Side-chain requirements of a minibinder against a limonene-1,2-epoxide hydrolase domain protein

A binder at this site must cover nonpolar side chains while accommodating the charged and polar groups among them, which are costly to remove from water without a new partner. The target is a limonene-1,2-epoxide hydrolase domain-containing protein from Alphaproteobacteria, and the site spans two helical segments and a loop. The binder is a 67-residue minibinder that meets it with two helices. Every structure described here, and every gain, loss or lack of change, is estimated by computation rather than measured.

Target sequence: MSPQQTVEAFIAHWNACDTDAIMAMCAVDIIYHNIPMDPVVGTAQMRAVVEGFMRDIARCDWQTHAIAASGNTVLTERTDIFQFKDGRTAAIRVMGTFDIGADGRITGWRDYFDSAEFQREFASPNGGA

Starting binder sequence: STRDLLLQAFDDWMAAFLIYIGQKNGPDGLSTEAGRRETARLERKDQRAQRRFYRLAQKVKAEDRAQ

This is the structural model for those sequences.
């Protein structure tokens, strides 16, 4: 798969809420960085974060508005919509960057978003992770 | 169970993060000395909660591998 196809498949796994498929695309030493937070290193720690977020999520609807590859780096503009099991929703605009390793696995994932927007969308008792 | 503790630690970390970001983005979060001190205090609490969460995640993984 091309780097862009890899990222499109990865986003589809998020939209399927398929944690095993998400993690299977990640390098063991992945650096996963939601920029307003500290980075997460390694698949064990990343899986724990993904499982934490997904616990209260019924559906993901991550909408990719633009996607482009520059070599093995993929750039995305998205709106990530989360539907919680209690019926609430959160939507956050994200510019996300993915590094693809020589073996086709994701070695880096940086999501750039506005921390005030994140706070507003996730500050409710049932909306926060 | 260790998995129950992990889920609680995730909730504790996210709550600490939201409090820290709310203070940082608030009117005095970066503009006054008292506000900067409180922002730094909450940042440290967020970091400690994150580290506790990750230690529990490693413990759950170790326990699963021992099965």
């Amino acid at each position: 798969m091309s780097p862009q196809q890899t990222v499109e498949a990865f986003i589809a796994h998020w939209n399927a809420c398929d944690t095993d498929a998400i993690m299977a695309m990640c390098a063991v030493d992945i650096i996963y960085h939601n920029i307003p937070m500290d980075p997460v290193v390694g698949t064990a720690q990343m899986r724990a974060v993904v499982e934490g977020f997904m616990r209260d999520i019924a559906r993901c609807d991550w909408q990719t508005h633009a996607i482009a590859a520059s070599g093995n780096t993929v750039l995305t503009e998205r709106t990530d919509i989360f539907q919680f099991k209690d019926g609430r929703t959160a939507a956050i605009r994200v510019m996300g960057t993915f590094d693809i390793g020589a073996d086709g696995r994701i070695t880096g994932w940086r999501d750039y978003f506005d921390s005030a927007e994140f706070q507003r969308e996730f500050a409710s008792p049932n909306g926060g992770a | 169970s260790t998995r129950d503790l992990l889920l609680q630690a995730f909730d504790d970390w996210m709550a600490a993060f939201l409090i820290y970001i709310g203070q940082k983005n608030g009117p005095d979060g970066l503009s006054t000395e008292a506000g900067r001190r409180e922002t730094a205090r909450l940042e440290r609490k967020d970091q400690r909660a994150q580290r506790r969460f990750y230690r529990l995640a490693q413990k759950v993984k170790a326990e699963d591998r021992a099965q």

On the starting binder's first helix, F10, W13 and M14 cover the target patch formed by V49, G52 and F53. Further along, F17 lies against target P36, M37 and F118, while L18, I21 and N25 follow the target helix bearing S115 and Q119. Binder R3 and D11 form salt bridges with target E51 and R55, respectively. The second helix contributes Q50, Y54, K61 and the binder's own F53. Each mutant is compared with the running best, which is initially this design.

The first mutant combines F10L and F53L, and it ranks far worse. In the starting design, binder F10 rests on target V49, G52 and F53, and binder F53 on target A48 and V49. With both leucines, the binder cannot be placed reliably. Leucine is nonpolar but smaller and may fill the space poorly, although the effects of the two swaps cannot be separated.

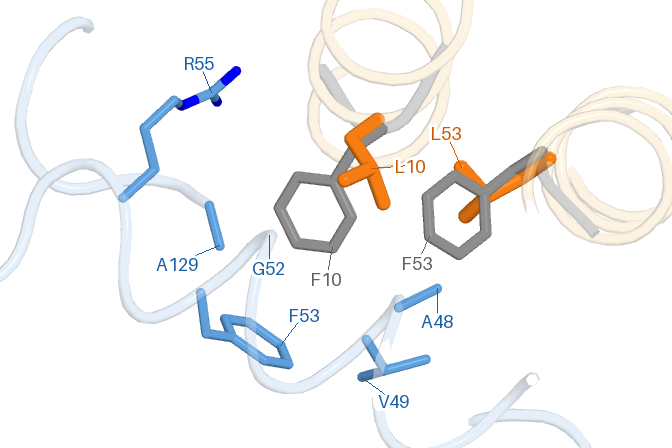
F10L and F53L overlaid on the earlier pose, with old side chains in gray, new ones in orange and target residues, including A48, V49, G52 and F53, in blue. These views use one predicted model apiece and draw its polar contacts as dashes; the text counts only contacts that most of the models share.

With D11Y and F17L, both on the first helix, the modelled interaction gets much weaker. The swaps remove the carboxylate that pairs with target R55 and the ring that spans target P36, M37 and F118. Either loss could matter, and no dependable pose emerges to show what the replacements do.

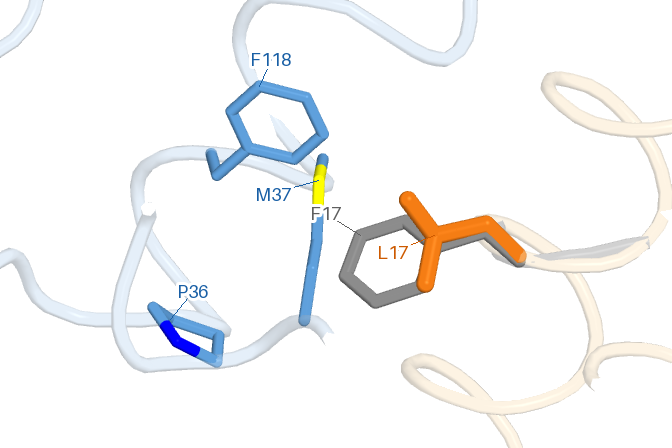
F17L overlaid on the earlier pose, beside target P36, M37 and F118.

The single swap I21Y is expected to hurt greatly. Binder I21 sits against target S115, and the tyrosine mutant has no well-defined position on the target. A plausible inference is that this part of the first helix lies too close to the target to admit a large ring.

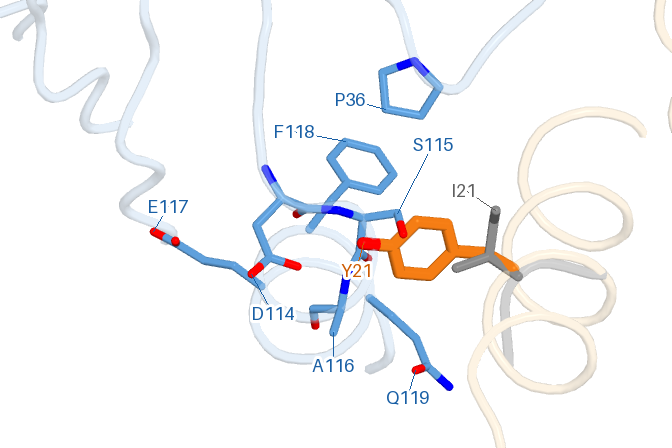
I21Y overlaid on the earlier pose, near target P36, S115, F118 and Q119.

Pairing F17M with G22L on the first helix also ranks far worse. Methionine replaces the ring lying on target P36, M37 and F118, while leucine adds bulk where glycine only grazes target Q119. The resulting pose is uncertain, so lost packing and new crowding both remain possible explanations.

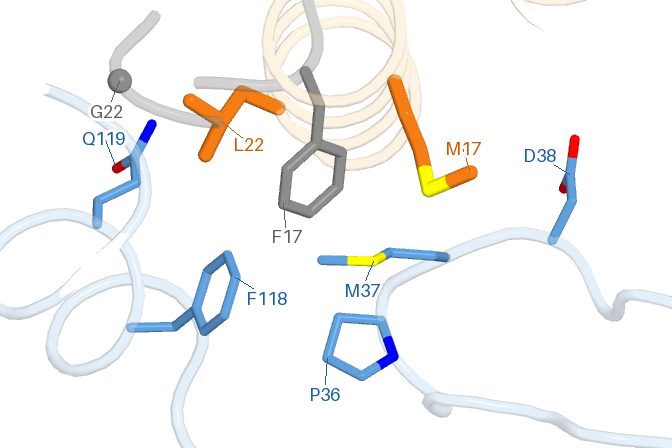
F17M and G22L with target P36, M37, F118 and Q119.

F10Y together with F53D makes the modelled interaction much weaker, again without a trustworthy pose. One swap adds a hydroxyl to the ring over target V49, G52 and F53, and the other puts a charge where the binder covers target A48 and V49. Burying a carboxylate there would probably be costly, but this mutant does not isolate that effect.

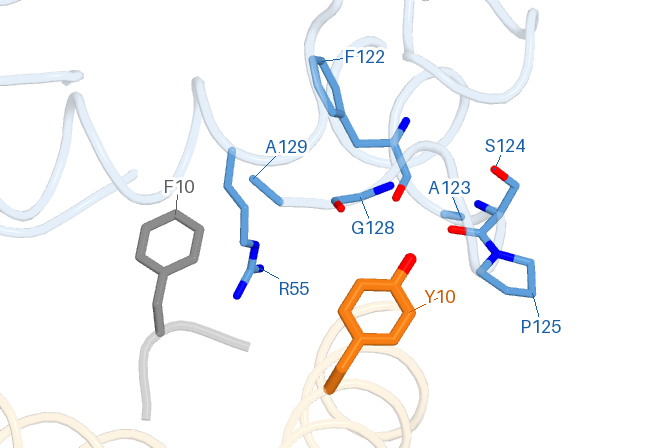
F10Y overlaid on the earlier pose, with target residues including R55, F122 and A129.

Y54E, on the second helix, ranks far better. The tyrosine touches target V40 and Q45, whereas glutamate keeps only the contact with Q45. Its neighbours gain partners, however: binder R51 forms a salt bridge with target D38, and binder Q58 both lies against and hydrogen-bonds to target Q45. Removing the bulky ring may let the helix settle closer to these polar groups. This mutant becomes the running best.

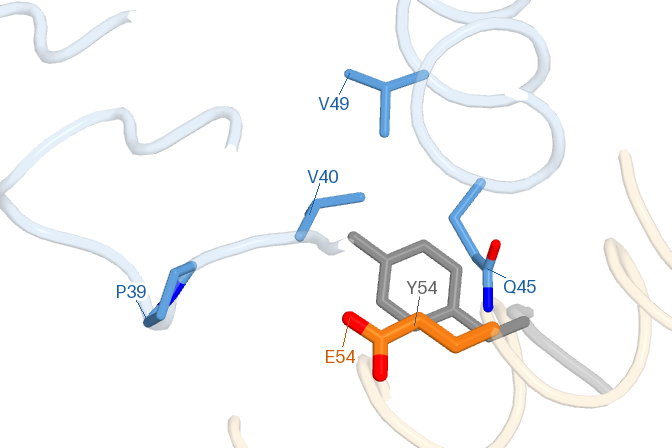
Y54E with target P39, V40, Q45 and V49.

On that background, I21E is expected to hurt considerably. Glutamate turns the packing contact with target S115 into a hydrogen bond, but binder N25 loses its own bond to that serine. Binder F17 also leaves target F118, and W13 shifts from target V49 to V40. The new bond apparently cannot pay for the disturbed packing and for bringing a charge into the interface.

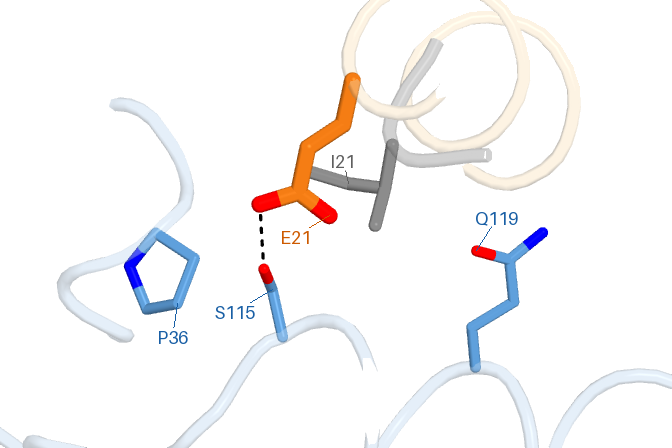
I21E with target P36, S115 and Q119.

L18K leaves the ranking essentially unchanged and is not kept. Leucine lies against target F118, Q119 and A123, whereas lysine merely brushes Q119, G127 and G128. Elsewhere, binder F10 loses target V49, and a hydrogen bond from Q47 replaces the salt bridge from R51 to target D38. The packing of this leucine seems dispensable.

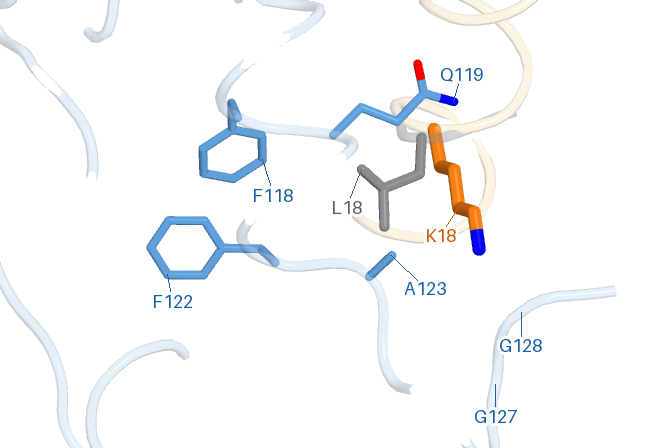
L18K near target F118, Q119, A123, G127 and G128.

With L7D and E43K, the modelled interaction gets stronger. On the first helix, aspartate preserves the leucine's contact with target R55 and adds a salt bridge to it. On the second, lysine replaces a glutamate that has no stable partner and pairs with target D38, which also gains a hydrogen bond from binder Q47. Both swaps complement a nearby target charge, a likely source of the benefit, though neither can be credited alone. Both join Y54E in the running best.

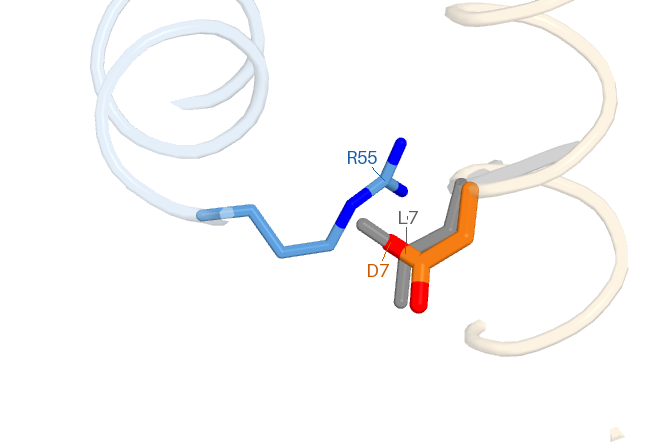
L7D beside target R55.

The mutant carrying F17L and E54W ranks worse. Leucine at position 17 retains target M37 but no longer reaches P36 or F118. Tryptophan extends the contact at position 54 from target Q45 to V40 and V49, yet binder L6, F10 and M14 lose target A48, V49 and M37, respectively. A larger local footprint can thus accompany poorer packing elsewhere, and either swap may be responsible.

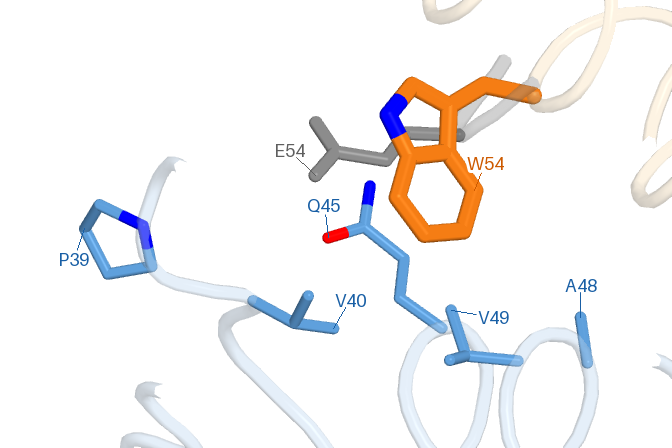
E54W with target P39, V40, Q45, A48 and V49.

K61I is expected to make little difference and is not carried forward. Either side chain rests on target A44 near the end of the second helix, suggesting that this contact needs no charge. Binder L6, I21 and A57 lose contact with target A48, Q119 and Q45, respectively, without an evident penalty.

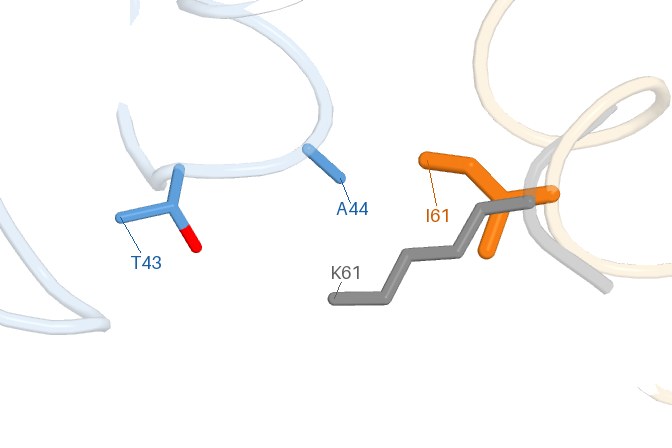
K61I beside target T43 and A44.

Introducing F17V and F53V weakens the modelled interaction. Binder V17 keeps target M37 but gives up P36 and F118, and V53 scarcely reaches target A48, where the ring covers both A48 and V49. Binder Q50 also loses its hold on target D38. Valine is probably too short for these surfaces, and its branching is less favorable in a helix, but the share due to each swap is unknown.

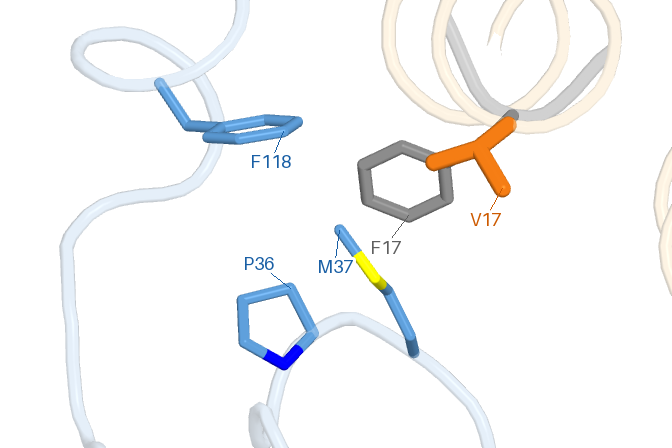
F17V with target P36, M37 and F118.

Binder F53Y, made alone, ranks far worse. Tyrosine stays on target A48 and hydrogen-bonds to its backbone, but loses V49. Binder L6, F10 and M14 also part from target A48, V49 and M37, respectively. Because the only addition is a hydroxyl, the result suggests that accommodating a polar group here disrupts the packing of both helices.

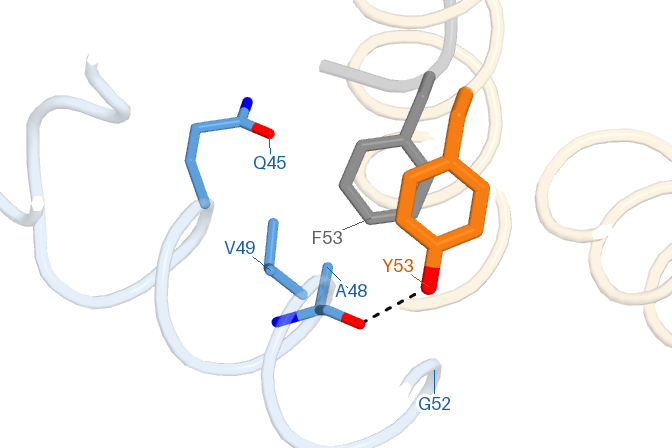
Binder F53Y with target Q45, A48, V49 and G52.

F10Y combined with L18R ranks about the same, so the running best stands. Tyrosine preserves the ring's contacts with target V49, G52 and F53, while arginine exchanges packing against target F118 and Q119 for a hydrogen bond to the backbone of F122. Binder N25 gains a bond to target Q119, and D7 loses its salt bridge to target R55. The tolerance of tyrosine here points to F53D as the likelier cause of the earlier decline with F10Y, although the backgrounds differ.

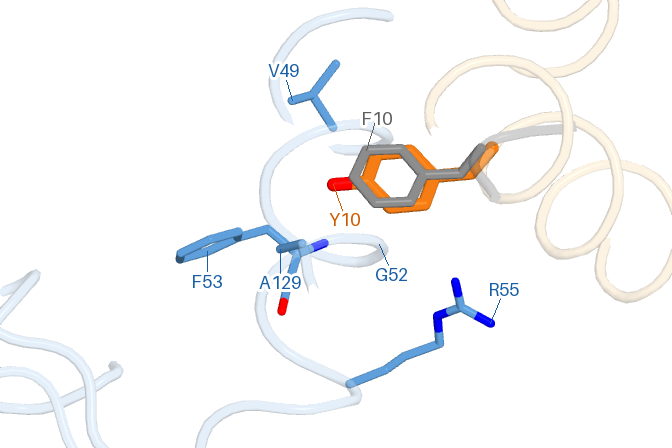
F10Y with target V49, G52, F53 and R55.

Together, I21A and E54M are expected neither to help nor to hurt, and they are not retained. Alanine still touches target S115 and Q119, and methionine reaches target V40 and V49 as well as Q45. Binder K43 gains a hydrogen bond to the backbone of target P36, while L6, F10 and M14 lose some packing. Unless the swaps offset each other, position 21 accepts a smaller residue and position 54 does not require a negative charge.

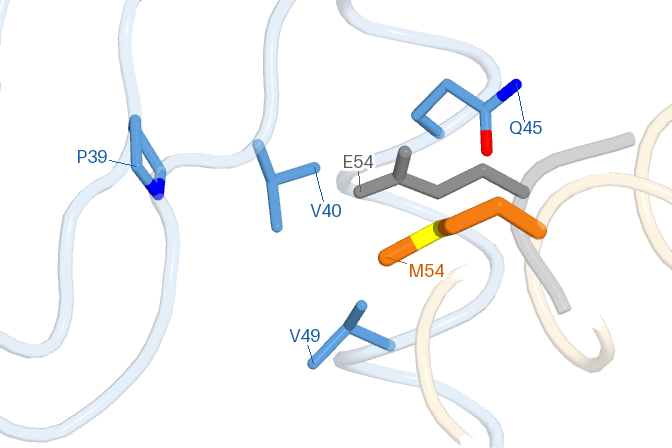
E54M with target P39, V40, Q45 and V49.

Q8A leaves the modelled interaction about as strong as before and is not adopted. Neither glutamine nor alanine makes a lasting contact with the target from this first-helix position, which is consistent with the neutral result.

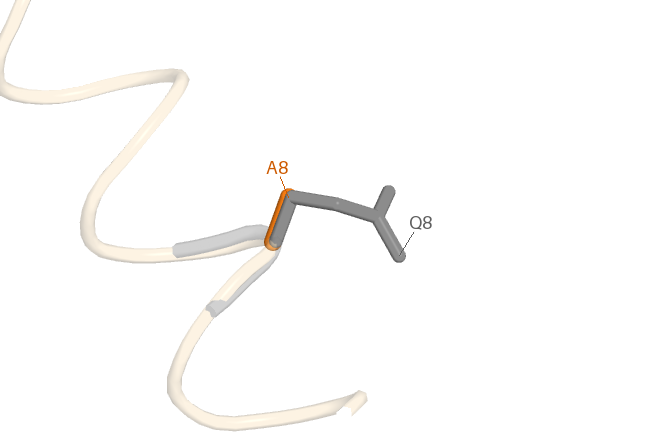
Q8A, with no target residue close enough to be drawn.

The best design overall carries L7D, E43K and Y54E. It ranks far better than the starting design, and its interface is predicted with confidence.

Final binder sequence: STRDLLDQAFDDWMAAFLIYIGQKNGPDGLSTEAGRRETARLKRKDQRAQRRFERLAQKVKAEDRAQ

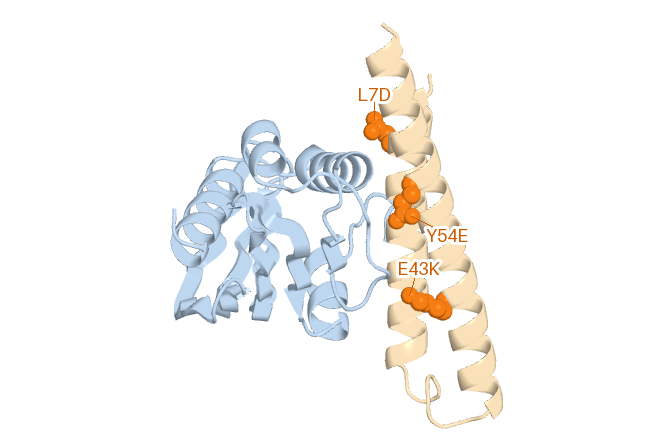
The whole final complex, with the target in pale blue, the binder in pale orange and the side chains that differ from the start as orange spheres.

For this target, the predictions favor an aromatic, largely nonpolar core. Binder F10 covers target V49, G52 and F53, binder F17 spans target P36, M37 and F118, and binder F53 covers target A48 and V49, with binder W13 and M14 alongside. The case for phenylalanine is clearest at binder position 53, where even tyrosine is strongly disfavored. Every mutant that replaces F17 ranks worse, though always with a second swap present, whereas position 10 appears to accept tyrosine. Position 21 is best kept compact and nonpolar, avoiding tyrosine and glutamate beside target S115.

Around that core, the predictions favor complementary polar groups: binder D7 and D11 facing target R55, binder K43, Q47 and Q50 around target D38, and hydrogen bonds from N25 to target S115 and from Q58 to target Q45. Position 54 suits a flexible side chain, glutamate or possibly methionine, better than a large ring, and positions 8, 18 and 61 tolerate the swaps tried. The changes to avoid are those that shrink the core rings or gain a hydrogen bond at the expense of the surrounding nonpolar packing.